# Antibody replacements at a peroxiredoxin surface

The target is peroxiredoxin: MTQHTFTLQTNWEGGRNDSGTLHAERLRTAISIPPEMDGPGIGTNPDEMLLGAAATCYIISLAAMLERSAIQAKLSMISEGIVDVTNGVFTYKEIIHNLSIKLAEHTEQNERIAKRLAHKAEETCMISKAVKGNVDIKLLLSFR

The starting antibody Fv, with VH and VL each numbered sequentially: VH: DVQLQESGPSLVKPSQTLSLTCSVTGDSIRYNRWSWIRKFPGNRLEYMGFVGGRDRAGYNPSLKSRISITRDTSKNQYYLDLNSVTTEDTATYYCANYRLEYWGQGTLVTVSA VL: DIVLTQSPATLSVTPGNSVSLSCRASQSVEHFLHWYQQKSHESPRLLIKYTWIRISGIPSRFSGSGSGTDFTLSINSVETEDFGMYFCQQSFEELHTFGGGTKLEIK

Computed backbone of the complex, before any changes:
């Protein structure tokens, strides 16, 4: 069994309406509560970070699967994170990946394979599995 | 359902301040950003600015010295103040959410002596 | 300031024919480009968000394409209720801007 460890330093001074920092090997950013949650909107926030993790994991997984199947494609994706607010309680409910695939060779066979792999990538990517049962992930797929 | 409704004067004299209110029902204004947009007689749309969390506002640079957008979360309303108006400020004024998905019906404001 | 230039300014079409409306940005807005319809005496109506994502309830004859600086709204088989003004809008910057509009009118 092999394990990999990732380290992230978080610094915060002050209260709810202040800001802080994140620092890892390849992630350096300010953080604060987003304006959608009545915050200052400085830097990034947990809602965008979870969304980015899900989107990154998904698109890398799909790209790898397409490569393994010898399908050349350009991928573009808009992901939406849906947060429910009930009596001031925020719940991350859903992530929607709006994926656009441009195939280098657009045949029925390649489209069928790409569609299958797009759905399989959502089911099998590490972050999708990590949130399963808590955040619903939908894939809305289009070609070209 | 989120609904937005503009209110305020329909006629304002040059050099005065144009003040409009947007009343929002069906959702709290605390947890979003809220916009003002105007449409000139020639069918040109201009995004004026927004207000959001902690009363942070952003303004169109062409208006920056004259515009103020504020909110009152206890009344579920937000406001437009445009100072020193001229006849060129005659337009239909809309309130909308930040993503411009929900719009008020619009209110025509005429600036004339 | 990101300028959106729409062309043509007016587009005359016979119902049943298809049209394409152009929006060009002065700098890349990536996919943060949205399309609105405004009929007489109505508020603007969002049709397409993020270049190609059609809003629920918008007929499938409307579609969007493009990226970066060049964007197109396509209307297949124009119907009489489609006539009116069309605007593009960018949200790449925190302060949105609109294009100058295209008037779609009956030929």

Every structure and every gain, loss or lack of change described here is computed rather than measured.

## 1. VL W52T

What happens when threonine takes the place of Trp52 in CDR-L2?

Prediction: Binding is expected to be much weaker. In the parent, VL Trp52 rests against Ile78 and Ser100 on the target's strands, whereas the mutant cannot be placed on the target with confidence. Threonine is probably too small to cover the surface that the indole ring spans. The starting design remains the parent.

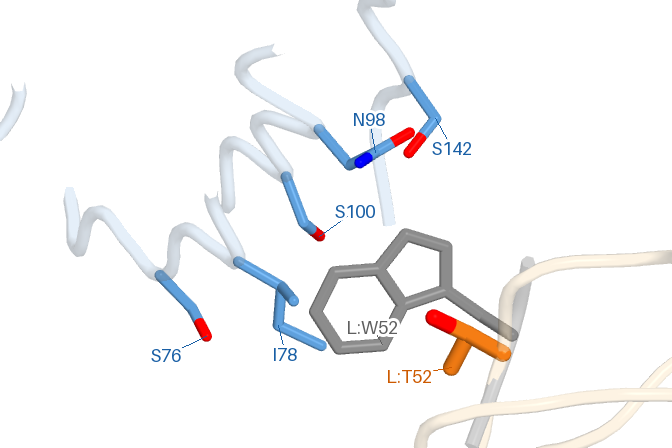
VL W52T is shown with target Ile78, Asn98 and Ser100, with the old side chain in gray, the new one in orange and target residues in blue. Dashes in these pictures mark polar contacts in a single prediction; a bond that most other predictions lack is treated as absent in the text.

## 2. VH R54E

How does reversing the charge at CDR-H2 position 54 affect the design?

Prediction: The computed effect is about neutral. VH Arg54 touches target Asn17 and Pro40 and hydrogen-bonds to the Asn17 backbone. Glutamate loses that bond and the Pro40 contact, but still touches Asn17 and keeps the bond from its own backbone to target Asp38.

Elsewhere, VL Trp52 gains contact with target Asn98 and Leu99, while VH Tyr31 loses contact with Asp38. A positive charge seems unnecessary at position 54. The parent is unchanged.

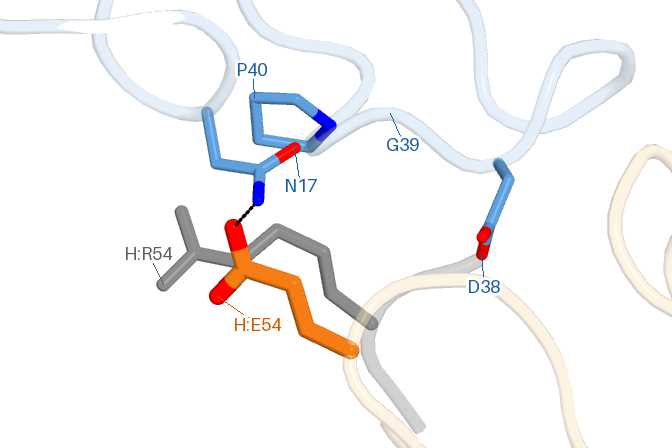
VH R54E is shown beside target Asn17, Asp38, Gly39 and Pro40.

## 3. VL Y50K

What follows from exchanging CDR-L2 Tyr50 for lysine?

Prediction: The calculation strongly disfavors this mutant. The ring of VL Tyr50 lies against target Ile78, and with lysine no reliable binding arrangement emerges. A flexible, charged side chain is probably a poor substitute for a ring beside this hydrophobic residue. The replacement is dropped.

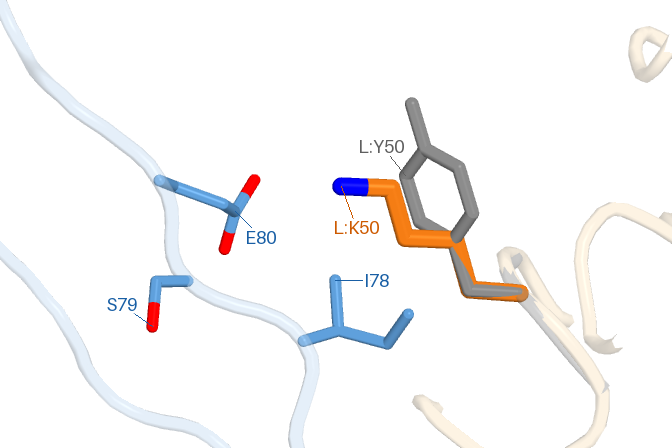
VL Y50K is overlaid on the parent's pose, near target Ile78, Ser79 and Glu80.

## 4. VL H31F and VL W52F

How does the design fare with phenylalanine at both CDR-L1 position 31 and CDR-L2 position 52?

Prediction: The pair is expected to reduce affinity sharply. In the parent, VL His31 only grazes target Ser76 and Ile78, while VL Trp52 covers Ile78 and Ser100. The mutant's position on the target is uncertain. Losing the broad indole may again be the cause, as with W52T, but the effects of the two replacements cannot be separated. Neither is kept.

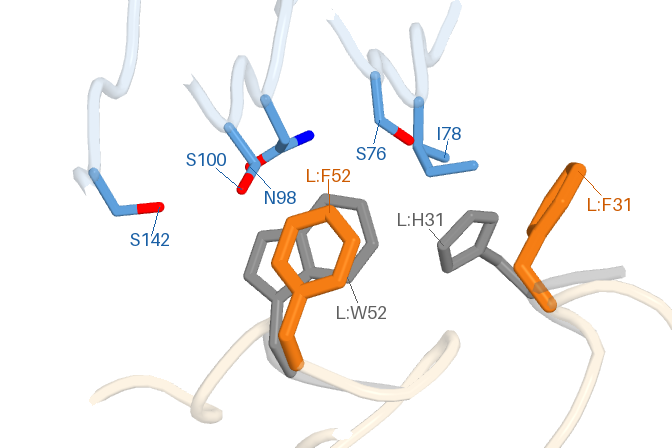
VL H31F and W52F are shown with target Ser76, Ile78, Asn98 and Ser100.

## 5. VH R30K and VL R54S

What is the effect of changing a CDR-H1 arginine to lysine and a CDR-L2 arginine to serine?

Prediction: Modelled binding is essentially unchanged. VH Arg30 lies against target Asp38 and forms a salt bridge with it, and lysine keeps the contact without the bridge. VL position 54 has no lasting contact with the target as either arginine or serine. The salt bridge appears dispensable, at least in this combination. The parent stays as it is.

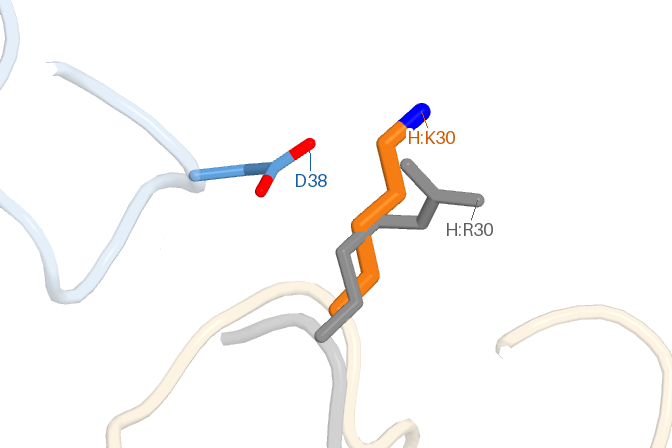
VH R30K is shown next to target Asp38.

## 6. VL Y50R

How does arginine compare with tyrosine at VL position 50?

Prediction: The mutant is far inferior by the score. The parent's tyrosine meets target Ile78, but arginine, like lysine, yields no dependable model of the complex. Although target Glu80 is nearby, the two results suggest that a positive charge cannot make up for an aromatic ring against Ile78. Arginine is not carried forward.

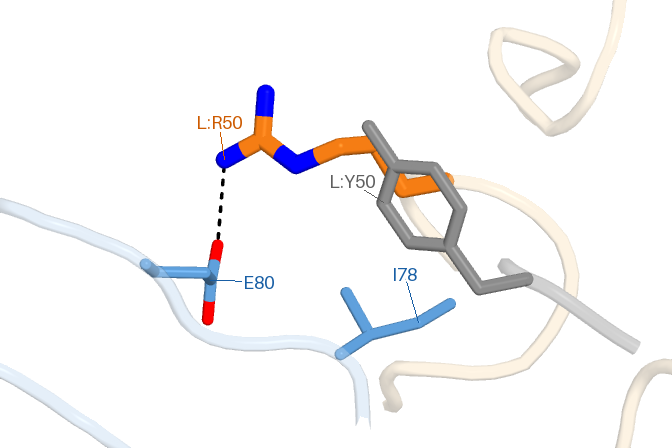
VL Y50R is shown with target Ile78 and Glu80.

## 7. VH R30Y and VH N32Y

What happens when tyrosines go into CDR-H1 positions 30 and 32?

Prediction: The predicted effect is strongly negative. In the parent, VH Arg30 pairs with target Asp38, and VH Asn32 lightly brushes target Pro35 and Glu36. The mutant has no trustworthy placement from which to read new contacts. The bulky rings may crowd this target loop, though either replacement alone could be responsible. Both are discarded.

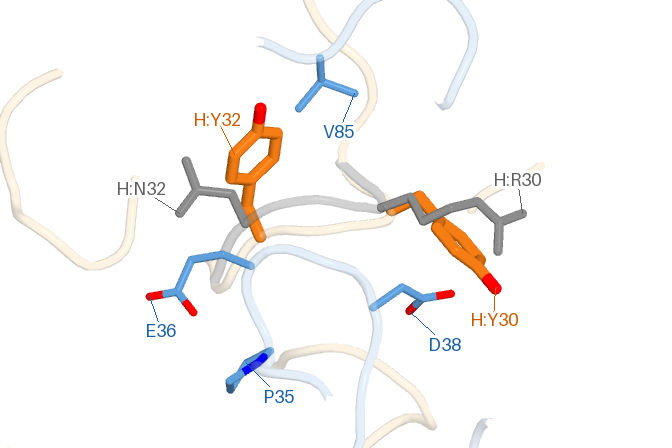
VH R30Y and N32Y are overlaid on the parent's pose, with target Pro35, Glu36, Asp38 and Val85.

## 8. VL Y50F

What does removing the hydroxyl group from VL Tyr50 do?

Prediction: The replacement is expected to enhance affinity. Phenylalanine sits against target Ile78 as tyrosine does, and elsewhere VH Asn32 gains a backbone-to-backbone hydrogen bond with target Glu36. Taken with the lysine and arginine mutants, this suggests that Ile78 prefers a nonpolar ring as its neighbor. The contacts do not explain how the change in VL leads to the bond in VH. This mutant becomes the parent.

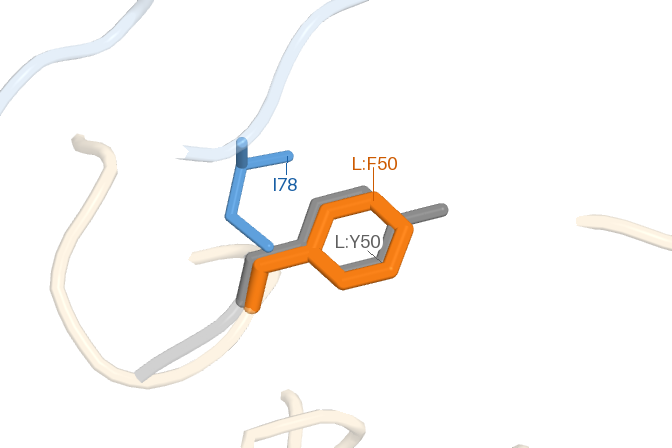
VL Y50F is shown beside target Ile78.

## 9. VH R54Q

How does the design respond to glutamine at VH position 54?

Prediction: Predicted binding is stronger. Like arginine in this parent, glutamine contacts target Asn17, Gly39 and Pro40, but the hydrogen bonds are rearranged. Arginine bonds to the Asn17 backbone and uses its own backbone to reach target Asp38, whereas the glutamine side chain bonds to Asn17 and to the Asp38 backbone.

The shorter, neutral amide may fit these loops more comfortably, even though the bond between VH Asn32 and target Glu36 is lost. VH R54Q joins VL Y50F in the parent.

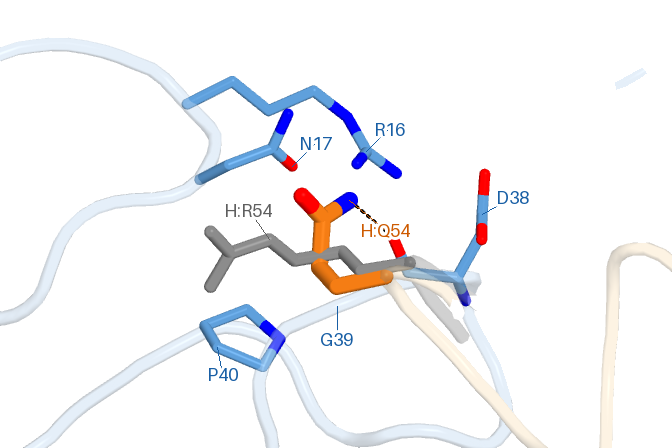
VH R54Q is shown with target Arg16, Asn17, Asp38, Gly39 and Pro40.

## 10. VH G53D

What results from putting aspartate in place of CDR-H2 Gly53?

Prediction: Computed binding is much weaker. VH Gly53 makes only glancing contact with target Pro35, Asp38 and Gly39, and the mutant settles into no convincing bound position. Aspartate may add bulk where there is little room, repel Asp38 or disturb a backbone shape that glycine allows. The parent keeps glycine.

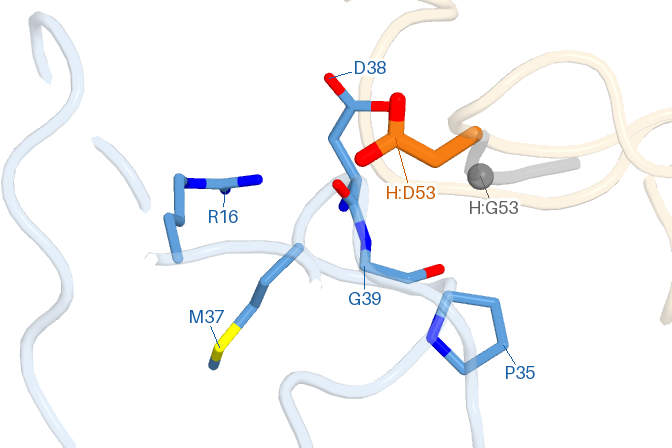
VH G53D is overlaid on the parent's pose, near target Pro35, Met37, Asp38 and Gly39.

## 11. VH R30P

What is the consequence of proline at VH position 30?

Prediction: Mutant and parent are about level by the score. Proline gives up arginine's salt bridge to target Asp38, but stays in contact and forms a backbone-to-backbone hydrogen bond with that residue. Neighboring VH Tyr31 loses its contacts with target Met37 and Asp38. The new bond may offset these losses, and the salt bridge again seems optional. Arg30 stays in the parent.

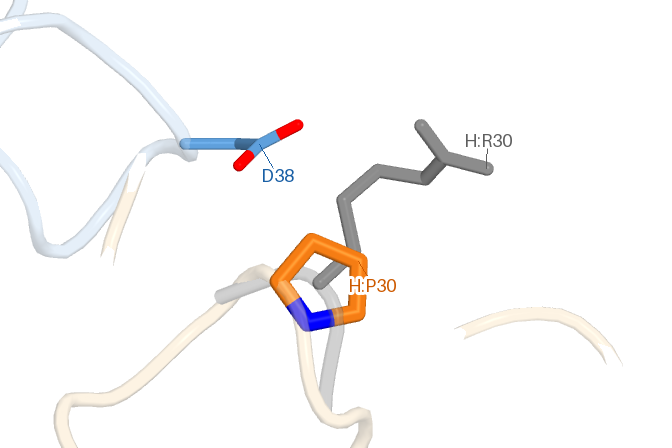
VH R30P is shown next to target Asp38.

## 12. VH Q54I and VH R56I

How do isoleucines at CDR-H2 positions 54 and 56 affect the design?

Prediction: The calculation favors the pair. VH Ile54 lacks glutamine's side-chain hydrogen bonds, but nestles against target Asn17, Asp38, Gly39 and Pro40 and bonds to Asp38 through its own backbone. VH Ile56 rests on Pro40, which arginine hardly reaches.

Elsewhere, the backbone of VH Asn32 hydrogen-bonds to those of target Pro35 and Glu36, while VH Arg30 comes close to the similarly charged target Arg16. Closer nonpolar packing around Pro40 plausibly helps, but neither replacement can be credited alone. Both enter the parent.

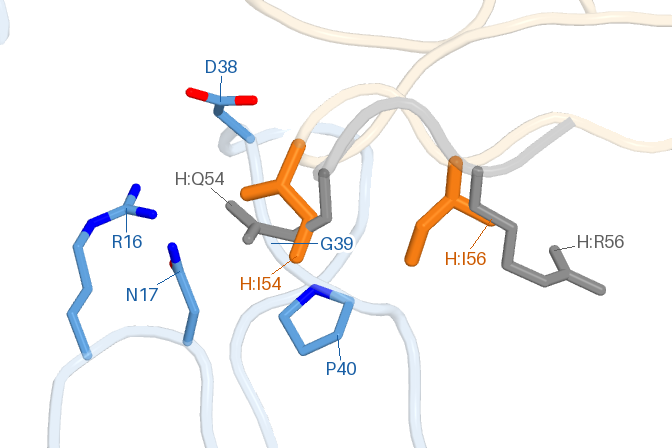
VH Q54I and R56I are shown with target Arg16, Asn17, Asp38, Gly39 and Pro40.

## 13. VH I54H

What changes when histidine replaces VH Ile54?

Prediction: The predicted effect is negative. Histidine keeps the contacts with target Asn17 and Pro40 and the backbone bond to target Asp38, but loses isoleucine's close fit against Asp38 and Gly39. VH Arg30 is no longer close to target Arg16, yet any relief from repulsion is apparently insufficient. The flat, polar ring may follow the loop less closely than isoleucine does. Ile54 is retained.

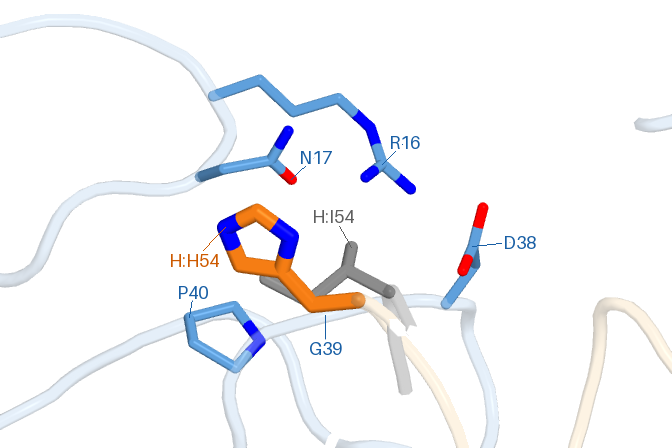
VH I54H is shown among target Arg16, Asn17, Asp38, Gly39 and Pro40.

## 14. VH R30Y and VH I56V

How does tyrosine at VH position 30 combine with valine at VH position 56?

Prediction: A large reduction in affinity is expected. In the parent, VH Arg30 bridges to target Asp38 near target Arg16, and VH Ile56 contacts target Pro40. The mutant complex is too uncertain to interpret. R30Y also appears in mutant 7, which casts suspicion on it, but it is not isolated in either case, and the shorter valine could also cost contact with Pro40. The parent is unchanged.

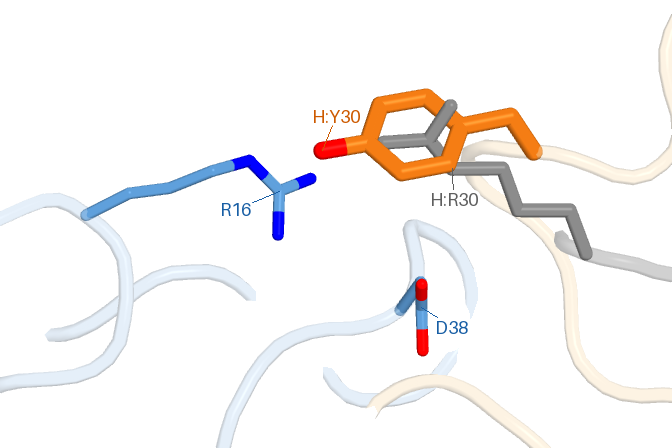
VH R30Y is shown with target Arg16 and Asp38.

## 15. VH Y31P

What does proline do in place of CDR-H1 Tyr31?

Prediction: This mutant is heavily disfavored by the calculation. VH Tyr31 lies across target Met37, Asp38, Val85 and Phe90, and with proline no credible bound arrangement is found. Proline probably cannot span this largely hydrophobic patch, and it may also distort the CDR backbone. Tyrosine is kept.

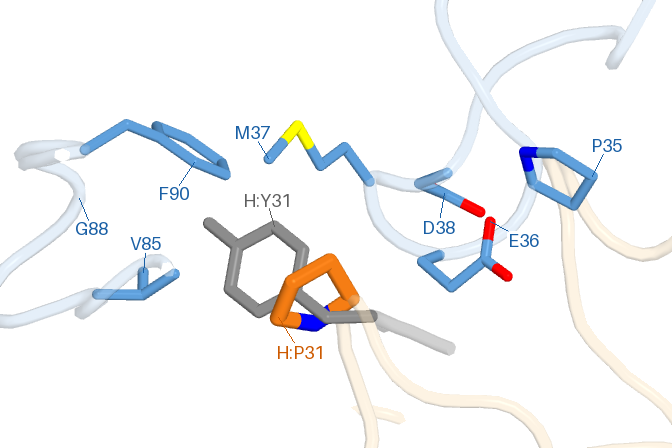
VH Y31P is shown with target Met37, Asp38, Val85 and Phe90.

## The resulting design

The best design overall carries VL Y50F, VH R54I (by way of glutamine) and VH R56I. Its predicted binding is far stronger than that of the starting design, and its interface is modelled with confidence.

Its sequence is: VH: DVQLQESGPSLVKPSQTLSLTCSVTGDSIRYNRWSWIRKFPGNRLEYMGFVGGIDIAGYNPSLKSRISITRDTSKNQYYLDLNSVTTEDTATYYCANYRLEYWGQGTLVTVSA VL: DIVLTQSPATLSVTPGNSVSLSCRASQSVEHFLHWYQQKSHESPRLLIKFTWIRISGIPSRFSGSGSGTDFTLSINSVETEDFGMYFCQQSFEELHTFGGGTKLEIK

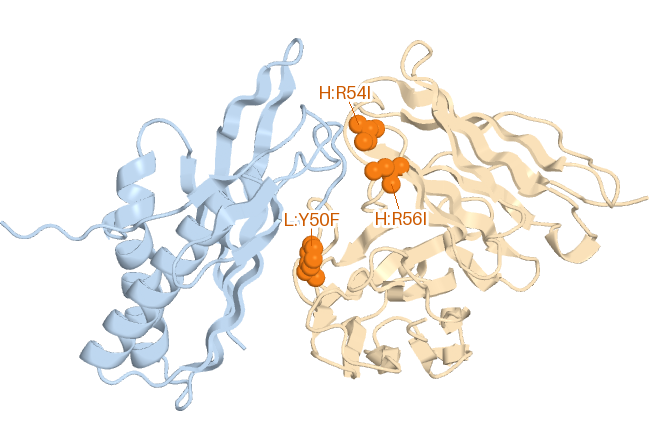
The whole final complex is shown with the target in pale blue, the binder in pale orange and the side chains that differ from the start as orange spheres.

## What this target wants from a binder

On the target's strands, the predictions favor nonpolar cover for Ile78: phenylalanine at VL 50 and tryptophan at VL 52, alongside the untested VL Ile53. VL Lys49 and VH Arg99 form salt bridges with target Glu80 in the final model, though no mutant probes their value.

Along the target loop from Pro35 to Pro40, the predictions favor keeping VH Tyr31, which also reaches target Val85 and Phe90, and the small VH Gly53. VH Asn32 supplies backbone hydrogen bonds. Glutamine is preferred to arginine at VH 54, and paired isoleucines at VH 54 and 56 do better still. Target Asp38 pairs with VH Arg30 and VH Arg71, but position 30 also tolerates lysine or proline.

The calculations argue against positive charge at VL 50, a small side chain at VL 52, proline at VH 31, aspartate at VH 53 and histidine in place of VH Ile54. Tyrosine at VH 30 or 32, valine at VH 56 and phenylalanine at VL 31 or 52 also call for caution, although each is disfavored only as part of a pair.